Engineer: The target is the EAL domain-containing protein from Archaea, possibly one domain of it. Its sequence is: MSTYKVVFHLYEFKRSQIALSYIHNLFDDLGMDQVDFELVLNGSGVKLMKKESRFKSFLNNIAKRGVTFAVCANSLDDLGIEEEELLDFAEIVSAGVSELVKKQNQGWAYVKP
The starting binder, a nanobody numbered sequentially along the chain, is: QVQLVESGGGLVQSGDSLRLSCTASGRGVKFFAMGWYRQAPGKRRELVADILVFGTKAYADSVKGRFTISRDNTKDTVYLQMNSLKPEDTAVYYCNALEENSENEYWGKGTQVTVSS

This is the structural model for those sequences.
Amino acid sequence: MSTYKVVFHLYEFKRSQIALSYIHNLFDDLGMDQVDFELVLNGSGVKLMKKESRFKSFLNNIAKRGVTFAVCANSLDDLGIEEEELLDFAEIVSAGVSELVKKQNQGWAYVKP
Amino acid sequence: QVQLVESGGGLVQSGDSLRLSCTASGRGVKFFAMGWYRQAPGKRRELVADILVFGTKAYADSVKGRFTISRDNTKDTVYLQMNSLKPEDTAVYYCNALEENSENEYWGKGTQVTVSS
């Protein structure tokens, strides 16, 4: 049973490496089995989830271990990115901001790297 | 600004090993995701090996088990150890640095690796 619930928010694609470093540090310190984790991506942050992502190996590994990735549909539309262009574990949500509100109302800690 | 200088390329026989080095000047390598790409004649440049800022490594399927990427932050140098080389590994190998917290990307000029059968 996890002890912590955390939602990370990636709004700017250029912040991707910082966000991934924080995720790495969090899991290294707390243990992945102690954390329910979701990454919510909107704005240009949705580019992280493209199939050609430089970080796809890291992302795939943590997805297999239970990390969820919520990708804002409105942001995909704004950038002209089709669902078929995304990594297969990406979960499209109608609005990233709504997903953040829902998780925080459920008691998840919010981190914006 | 960061300048990347590759070295260690050359002509070798199938089955030989080579070690490529990439030395960065300016900001040190610890602030970058560092990678090795290669481009064979008539082909697109492909990522061969990657080491992220926090140390996680990734490899192209074609080189897994044969190539190893490593980083020495004290020397601002990234290495690609290439074992069991095959003629298919013949290419120009490029060092790449992707700066943390930006989209700034830097490329070396490349070093030729030729593997004879």
């Amino acid at each position: 049973m996890s002890t912590y619930k955390v939602v990370f928010h990636l709004y700017e694609f250029k912040r991707s490496q910082i966000a991934l470093s924080y995720i790495h540090n969090l899991f290294d310190d707390l243990g992945m089995d102690q954390v329910d984790f979701e990454l919510v991506l909107n704005g240009s942050g949705v580019k992280l989830m493209k199939k050609e992502s430089r970080f796809k190996s890291f992302l795939n590994n943590i997805a297999k271990r239970g990390v969820t990735f919520a990708v804002c549909a409105n942001s995909l539309d704004d950038l002209g990115i089709e669902e078929e262009e995304l990594l297969d574990f990406a979960e499209i949500v109608s609005a990233g901001v709504s997903e953040l509100v829902k998780k925080q109302n459920q008691g998840w800690a919010y981190v914006k790297p | 600004q960061v300048q990347l200088v590759e070295s260690g390329g050359g002509l070798v026989q199938s089955g030989d090993s080579l070690r490529l080095s990439c030395t960065a000047s300016g900001r040190g390598v610890k602030f970058f995701a560092m990678g090795w790409y290669r481009q064979a004649p008539g082909k697109r440049r492909e990522l061969v090996a990657d080491i992220l800022v926090f140390g996680t490594k990734a490899y192209a399927d074609s080189v897994k088990g044969r190539f190893t990427i490593s980083r020495d932050n004290t020397k601002d140098t990234v290495y690609l150890q290439m074992n069991s080389l095959k003629p298919e590994d013949t290419a120009v190998y490029y060092c790449n640095a992707l700066e943390e917290n930006s989209e700034n990307e830097y490329w070396g000029k490349g070093t030729q690796v030729t593997v004879s059968s």
Structures and outcomes here are all computed, not measured: "better" or "worse" binding means how a structure prediction model rates each variant's interface. First design: any binding benefit from E103P, in CDR3?

Analyst: None predicted. It's a liability, and a large one. In the baseline, E103 packs against F13 and K14 of the target. With P103 the model settles on no clear placement, so there are no new contacts to read. A likely reason is that proline is rigid and uncharged, while glutamate offers a negative charge beside the target's lysine. The baseline stays as it was.

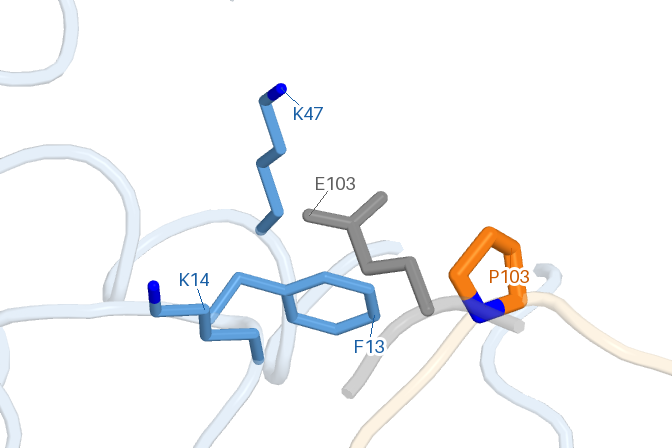
Close-up of E103P, with the old side chain in gray, the new one in orange and target residues F13, K14 and K47 in blue. Dashes in these pictures mark polar contacts in a single prediction; the text follows the consensus of the predictions, so the two can differ.

Engineer: Next is a pair, F54Y/E100G. F54 is in CDR2 and E100 in CDR3. What verdict would you give it for binding the target?

Analyst: Unfavourable; predicted binding goes down sharply. F54 sits among the target's L20, S21, H24 and F58, and E100 packs on the target's I18. The variant gets no dependable pose, so neither replacement can be followed. Tyrosine brings a polar hydroxyl into a largely greasy spot and glycine has no side chain to pack with, so either could plausibly hurt. The pair can't say which does. Both mutations are dropped.

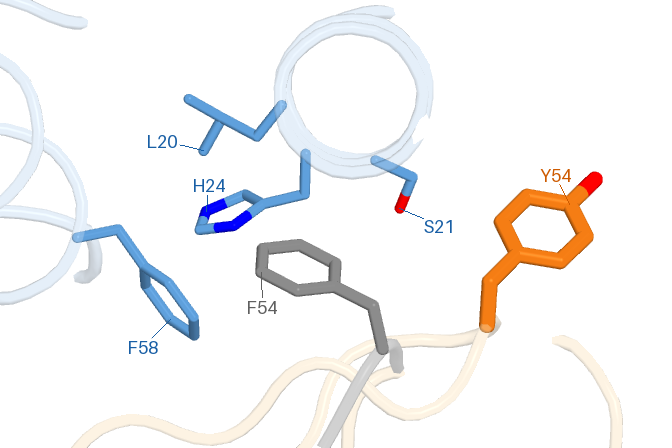
Close-up of F54Y, with target residues L20, S21, H24 and F58.

Engineer: Does T56R, in CDR2, impair binding of this binder to the target?

Analyst: No, it improves predicted binding, by a plain margin. T56 only grazes the target's F58, whereas R56 packs against it. The likely reason is size: a longer side chain covers more of that ring. There is a small cost, as the binder's D50 no longer packs on the target's R54. R56 joins the baseline.

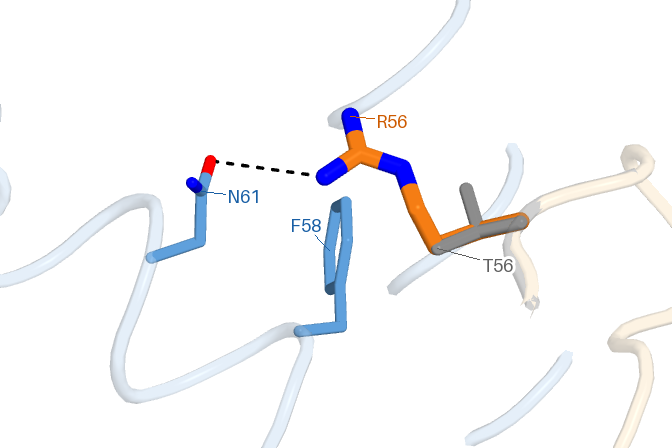
Close-up of T56R, with target residues F58 and N61.

Engineer: With R56 in place, would you be able to tell me whether F32L/L98I damages the interface? That's one mutation in CDR1 and one in CDR3.

Analyst: Yes, binding likely suffers, and the predicted loss is large. F32 lies at the edge of the interface, just reaching the target's Q17. L98 matters more: its backbone hydrogen-bonds to Q17. The model finds no trustworthy pose for the variant. Both swaps stay greasy, so simple polarity doesn't explain the drop, and the contacts don't either. The baseline keeps F32 and L98.

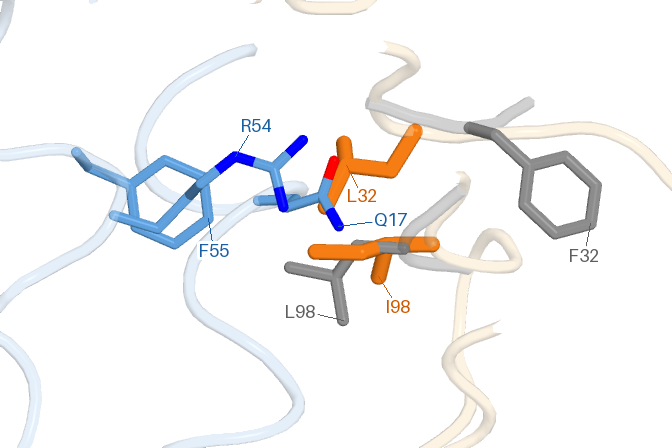
Close-up of L98I and F32L, the variant laid onto the earlier design's pose, with target residues Q17, R54 and F55.

Engineer: Two CDR2 mutations now, L52F/R56V. The second replaces the arginine we just took on. Any binding benefit?

Analyst: Yes, a plain predicted benefit. F52 still packs on the target's F55, as L52 did. V56 keeps the contact with the target's F58 and adds H24. Elsewhere, D50 packs on the target's R54 again, and the binder's E105 forms a salt bridge with that arginine. Phenylalanine probably suits position 52 because it sets an aromatic ring against F55, but the two mutations came together, so the credit is shared. Both go into the baseline.

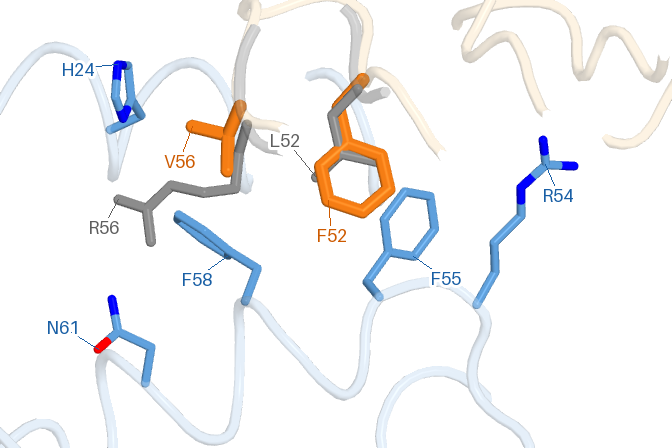
Close-up of R56V and L52F, with target residues H24, R54, F55, F58 and N61.

Engineer: What verdict would you give F54M/L98F, one in CDR2 and one in CDR3?

Analyst: Favourable; predicted binding goes up by a plain margin. The whole pose shifts. F54 packed on the target's L20, S21, H24 and F58; M54 packs on I18, S21 and Y22. L98 gives up its backbone hydrogen bond to Q17, while F98 packs on F13, R54 and F55. The binder's A33 now packs on Q17 and F55, and F52 reaches Q17. Some contacts go: E99's backbone hydrogen bond to Q17, E100's packing on I18 and D50's packing on R54. The larger aromatic at 98 plausibly helps by covering more of the target's greasy surface, though the pair doesn't separate the two effects. Both are carried forward.

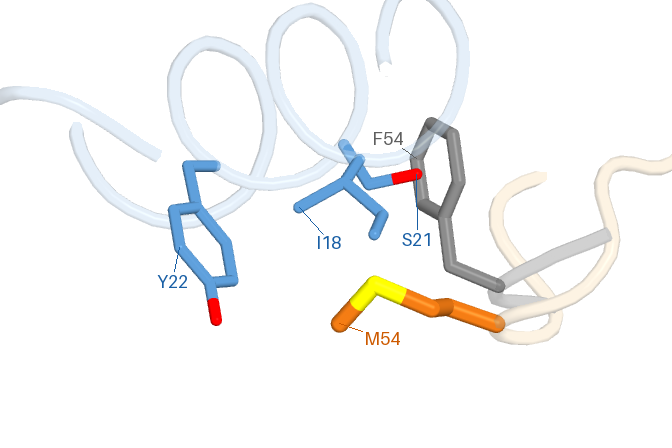
Close-up of F54M, the old binder laid onto the new pose, with target residues I18, S21 and Y22.

Engineer: On that new baseline, does E100M/E103P in CDR3 impair binding?

Analyst: Yes, predicted binding is badly impaired. In the shifted pose E100 is busy: it packs on the target's K14, S16, Q17 and F55, and its side chain hydrogen-bonds to Q17 and to the backbone of S16 and Q17. E103 packs on F13 and forms a salt bridge with the target's K47. The variant has no pose worth reading. Both replacements remove a negative charge from a stretch facing lysines, which is the probable problem. Neither is kept.

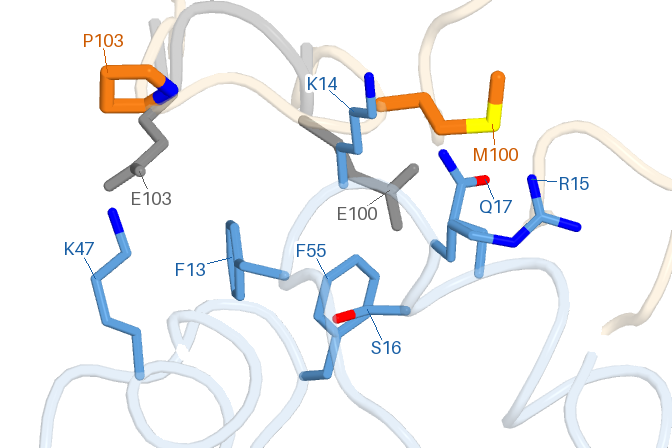
Close-up of E100M and E103P, the variant laid onto the earlier design's pose, with target residues F13, K14, R15, S16, Q17, K47 and F55.

Engineer: Back to CDR1 with F32L/M34L. Would you be able to tell me whether it damages the interface?

Analyst: Yes, binding likely suffers, by a plain margin. F32 only brushes the target's Q17, yet L32 packs on Q17, L20 and F55. M34 grazes R54, and L34 has no steady contact with the target. The binder also sits differently. L32 gains contacts while the design loses ground, so the local picture doesn't explain the result. F32 and M34 stay.

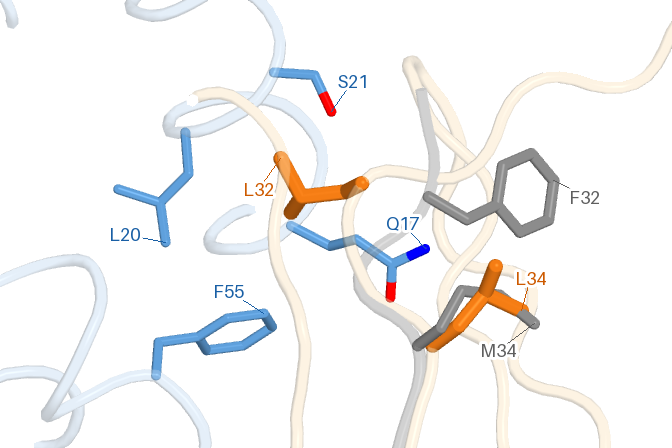
Close-up of F32L and M34L, the old binder laid onto the new pose, with target residues Q17, L20, S21 and F55.

Engineer: Any binding benefit from F31P/E103Q, in CDR1 and CDR3?

Analyst: None predicted. It's a liability, of plain size. F31 just touches the target's Q17, and P31 gains a backbone hydrogen bond to it. Q103 still packs on F13 but loses the salt bridge with the target's K47. Glutamine is close to glutamate in size but carries no charge, so the lost charge pairing is the likelier cause. The pair doesn't prove it, and the baseline is unchanged.

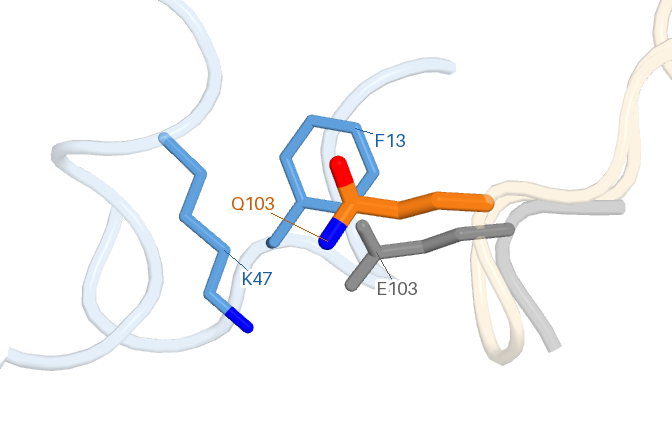
Close-up of E103Q, with target residues F13 and K47.

Engineer: Two small changes next, A33S/V56L, in CDR1 and CDR2. What's the verdict?

Analyst: Unfavourable; predicted binding drops a long way. A33 packs on the target's Q17 and F55, and V56 on S21 and H24. The model can't place the variant with confidence. Serine puts a polar hydroxyl where alanine rests against an aromatic ring, which may contribute, but the effect of V56L can't be separated from it. A33 and V56 remain.

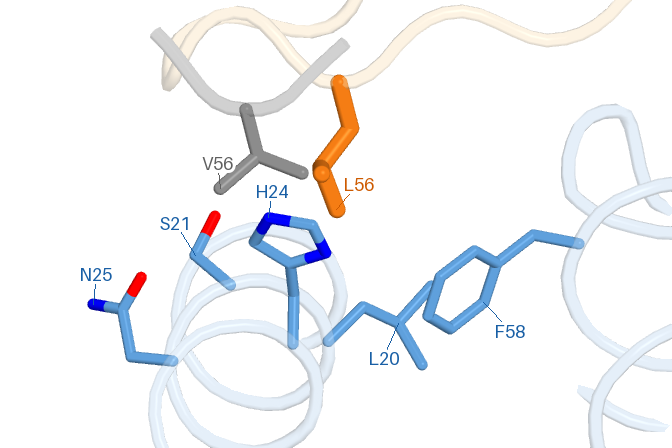
Close-up of V56L, with target residues L20, S21, H24, N25 and F58.

Engineer: Does E100Q/E103K, both in CDR3, impair binding?

Analyst: Yes, by a large predicted margin. In the baseline E100 hydrogen-bonds to the target's Q17 and to the S16 and Q17 backbone, and E103 pairs with K47. No reliable pose comes back for the variant. Glutamine is neutral, and lysine at 103 would bring a positive charge towards the target's K47, so repulsion is a reasonable suspicion. Both glutamates stay.

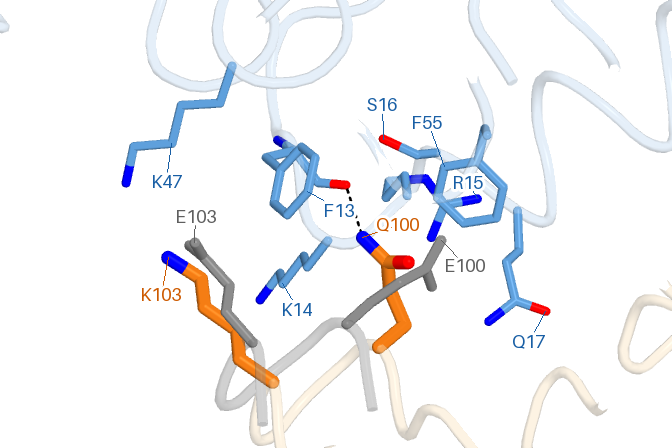
Close-up of E100Q and E103K, with target residues F13, K14, R15, S16, Q17, K47 and F55.

Engineer: Would E100Y/N101E, also in CDR3, damage the interface?

Analyst: Yes, binding likely suffers, and heavily. This time the new contacts are visible. Y100 packs on the target's F13, K14, S16, Q17 and F55, but E100's hydrogen bonds are gone. E101 packs on K14 just as N101 did. Around them, A33 swaps its packing on Q17 and F55 for R54, and F98 loses F55. Tyrosine is bulky enough to pack but lacks glutamate's charge, which probably matters more here. N101E came along too, so its share is unknown. The baseline holds.

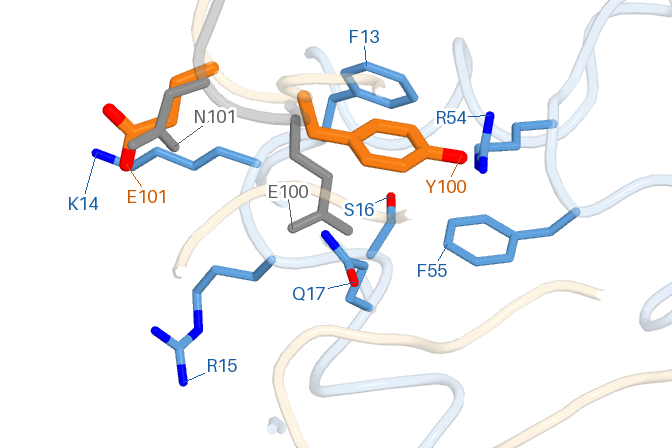
Close-up of E100Y and N101E, with target residues F13, K14, R15, S16, Q17, R54 and F55.

Engineer: Any binding benefit from F31E/A33V, both in CDR1?

Analyst: No benefit, no harm: predicted binding is about the same. E31 only skims the target's Q17, as F31 did, and V33 packs on Q17 and F55 just like A33. The binder's Y37 gains a hydrogen bond to the target's R54, while its K64 comes close to the like-charged R65 of the target. Valine is still small and greasy, which fits the flat result. With no gain, neither is adopted.

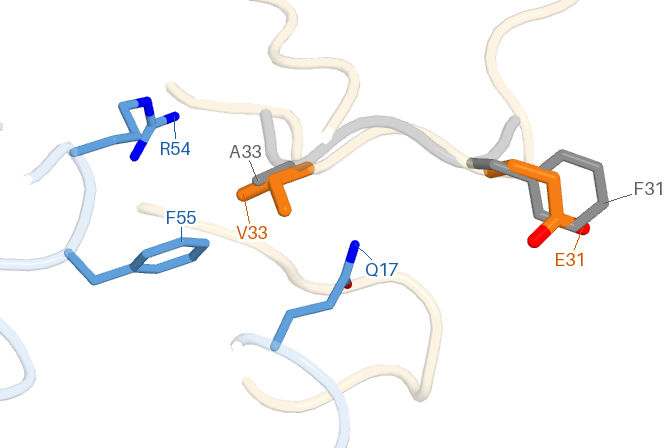
Close-up of A33V and F31E, with target residues Q17, R54 and F55.

Engineer: A single mutation in CDR3, F98L, puts back the starting residue. What verdict would you give it?

Analyst: Unfavourable; predicted binding falls a long way. F98 packs on the target's F13, R54 and F55, but L98 keeps only R54. A33 also loses Q17 and F55, M54 loses I18, and the binder's L47 picks up R54. As F98L stands alone, the loss is its own in this pose. Leucine is smaller and has no aromatic ring, so it probably can't cover both phenylalanines. F98 stays.

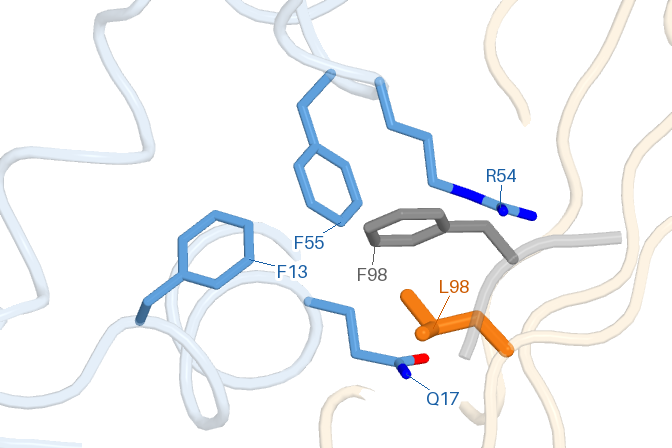
Close-up of F98L, with target residues F13, Q17, R54 and F55.

Engineer: Does F32D/F98Q, in CDR1 and CDR3, impair binding?

Analyst: Yes, predicted binding is strongly impaired. D32 packs on the target's Q17 and gains a backbone hydrogen bond to it, and the binder's N101 hydrogen-bonds to R15. Against that, Q98 scarcely meets R54 and F55 and loses F13. A33 loses Q17 and F55, and F52 loses L20. A polar side chain is a poor match for the phenylalanines that F98 covers, which likely counts for much of the loss, though F32D may add to it. Neither is kept.

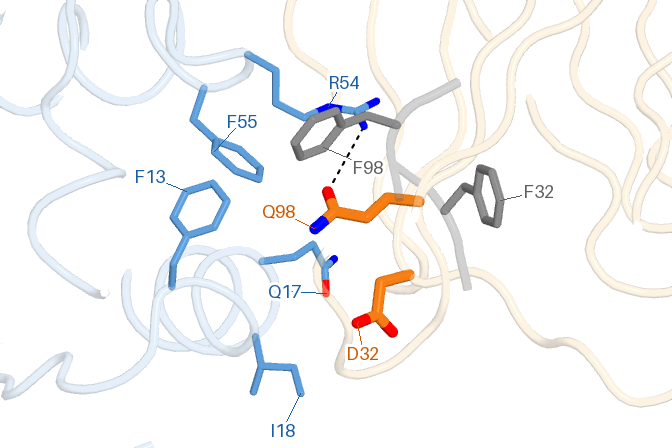
Close-up of F98Q and F32D, with target residues F13, Q17, I18, R54 and F55.

Engineer: V56L returns, now with G35Q from CDR1. Would that damage the interface?

Analyst: Yes, binding likely suffers, again by a wide margin. G35 lies just within reach of the target's R54, and V56 packs on S21 and H24. The variant has no settled pose. Glutamine puts a long polar side chain where there was none, so crowding is plausible, but V56L may share the blame. The baseline is unchanged.

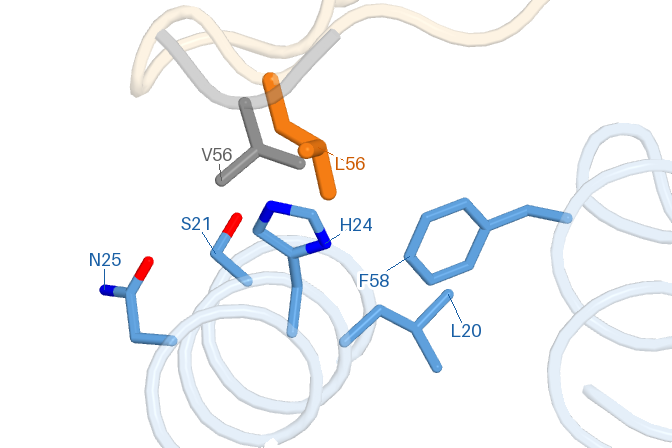
Close-up of V56L, with target residues L20, S21, H24, N25 and F58.

Engineer: Last one: D50E/E103Q, in CDR2 and CDR3. Any binding benefit?

Analyst: None predicted. It's a serious liability. D50 forms a salt bridge with the target's R54, but E50 merely skims R54, F55 and F58. Q103 keeps F13 and loses the salt bridge with K47. A33 loses Q17 and F55, and F98 loses F13. Glutamate has the same charge as aspartate but is longer, so length is the likely trouble at 50, while 103 loses its charge outright. The two can't be fully separated.

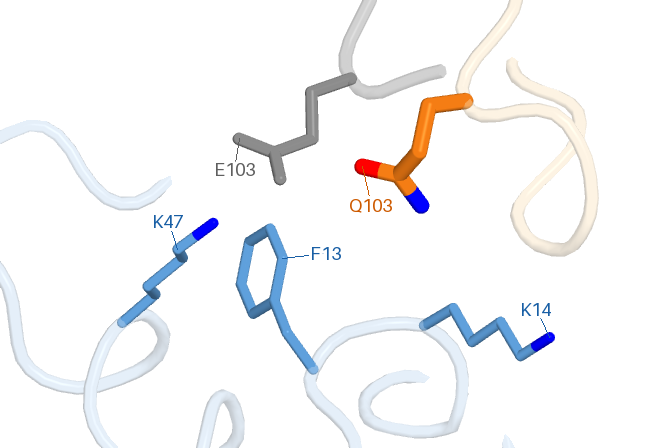
Close-up of E103Q, with target residues F13, K14 and K47.

Engineer: So which design finishes as the overall best?

Analyst: The one carrying L52F, F54M, T56V and L98F, the baseline since F54M/L98F. Its predicted binding is far better than the starting binder's, and its sequence is: QVQLVESGGGLVQSGDSLRLSCTASGRGVKFFAMGWYRQAPGKRRELVADIFVMGVKAYADSVKGRFTISRDNTKDTVYLQMNSLKPEDTAVYYCNAFEENSENEYWGKGTQVTVSS

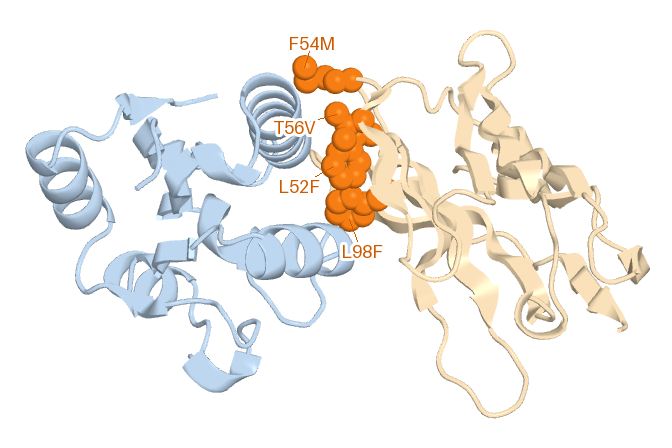
The whole final complex, target in pale blue and binder in pale orange, with the side chains that differ from the start as orange spheres.

Engineer: What does this target want from a binder, then?

Analyst: The predictions favor greasy side chains over the target's F13, I18, L20, F55 and F58, with acids placed to meet its basic residues. Position 98 gives the clearest lesson: it wants phenylalanine, since leucine alone costs a lot, and glutamine also fails, though in a pair. F52 and M54 suit the greasy patch, but each arrived with a partner. V56 is worth keeping, as leucine there fails in both its pairs.

The acids need care. D50 is favored for its salt bridge with R54, and the longer glutamate looks worse. E103 should stay acidic: proline fails even alone, and glutamine and lysine fail in pairs. At E100, glycine, methionine, glutamine and tyrosine all sit in losing pairs, so glutamate is the safer choice, though none was tried by itself.

In CDR1, position 33 wants something small and greasy. Alanine works, valine appears tolerated, and serine is doubtful. F32 and G35 are best left alone, since every design that changes them loses, always with a second mutation present. Above all, avoid stripping negative charge from CDR3 or putting polar groups against the target's phenylalanines.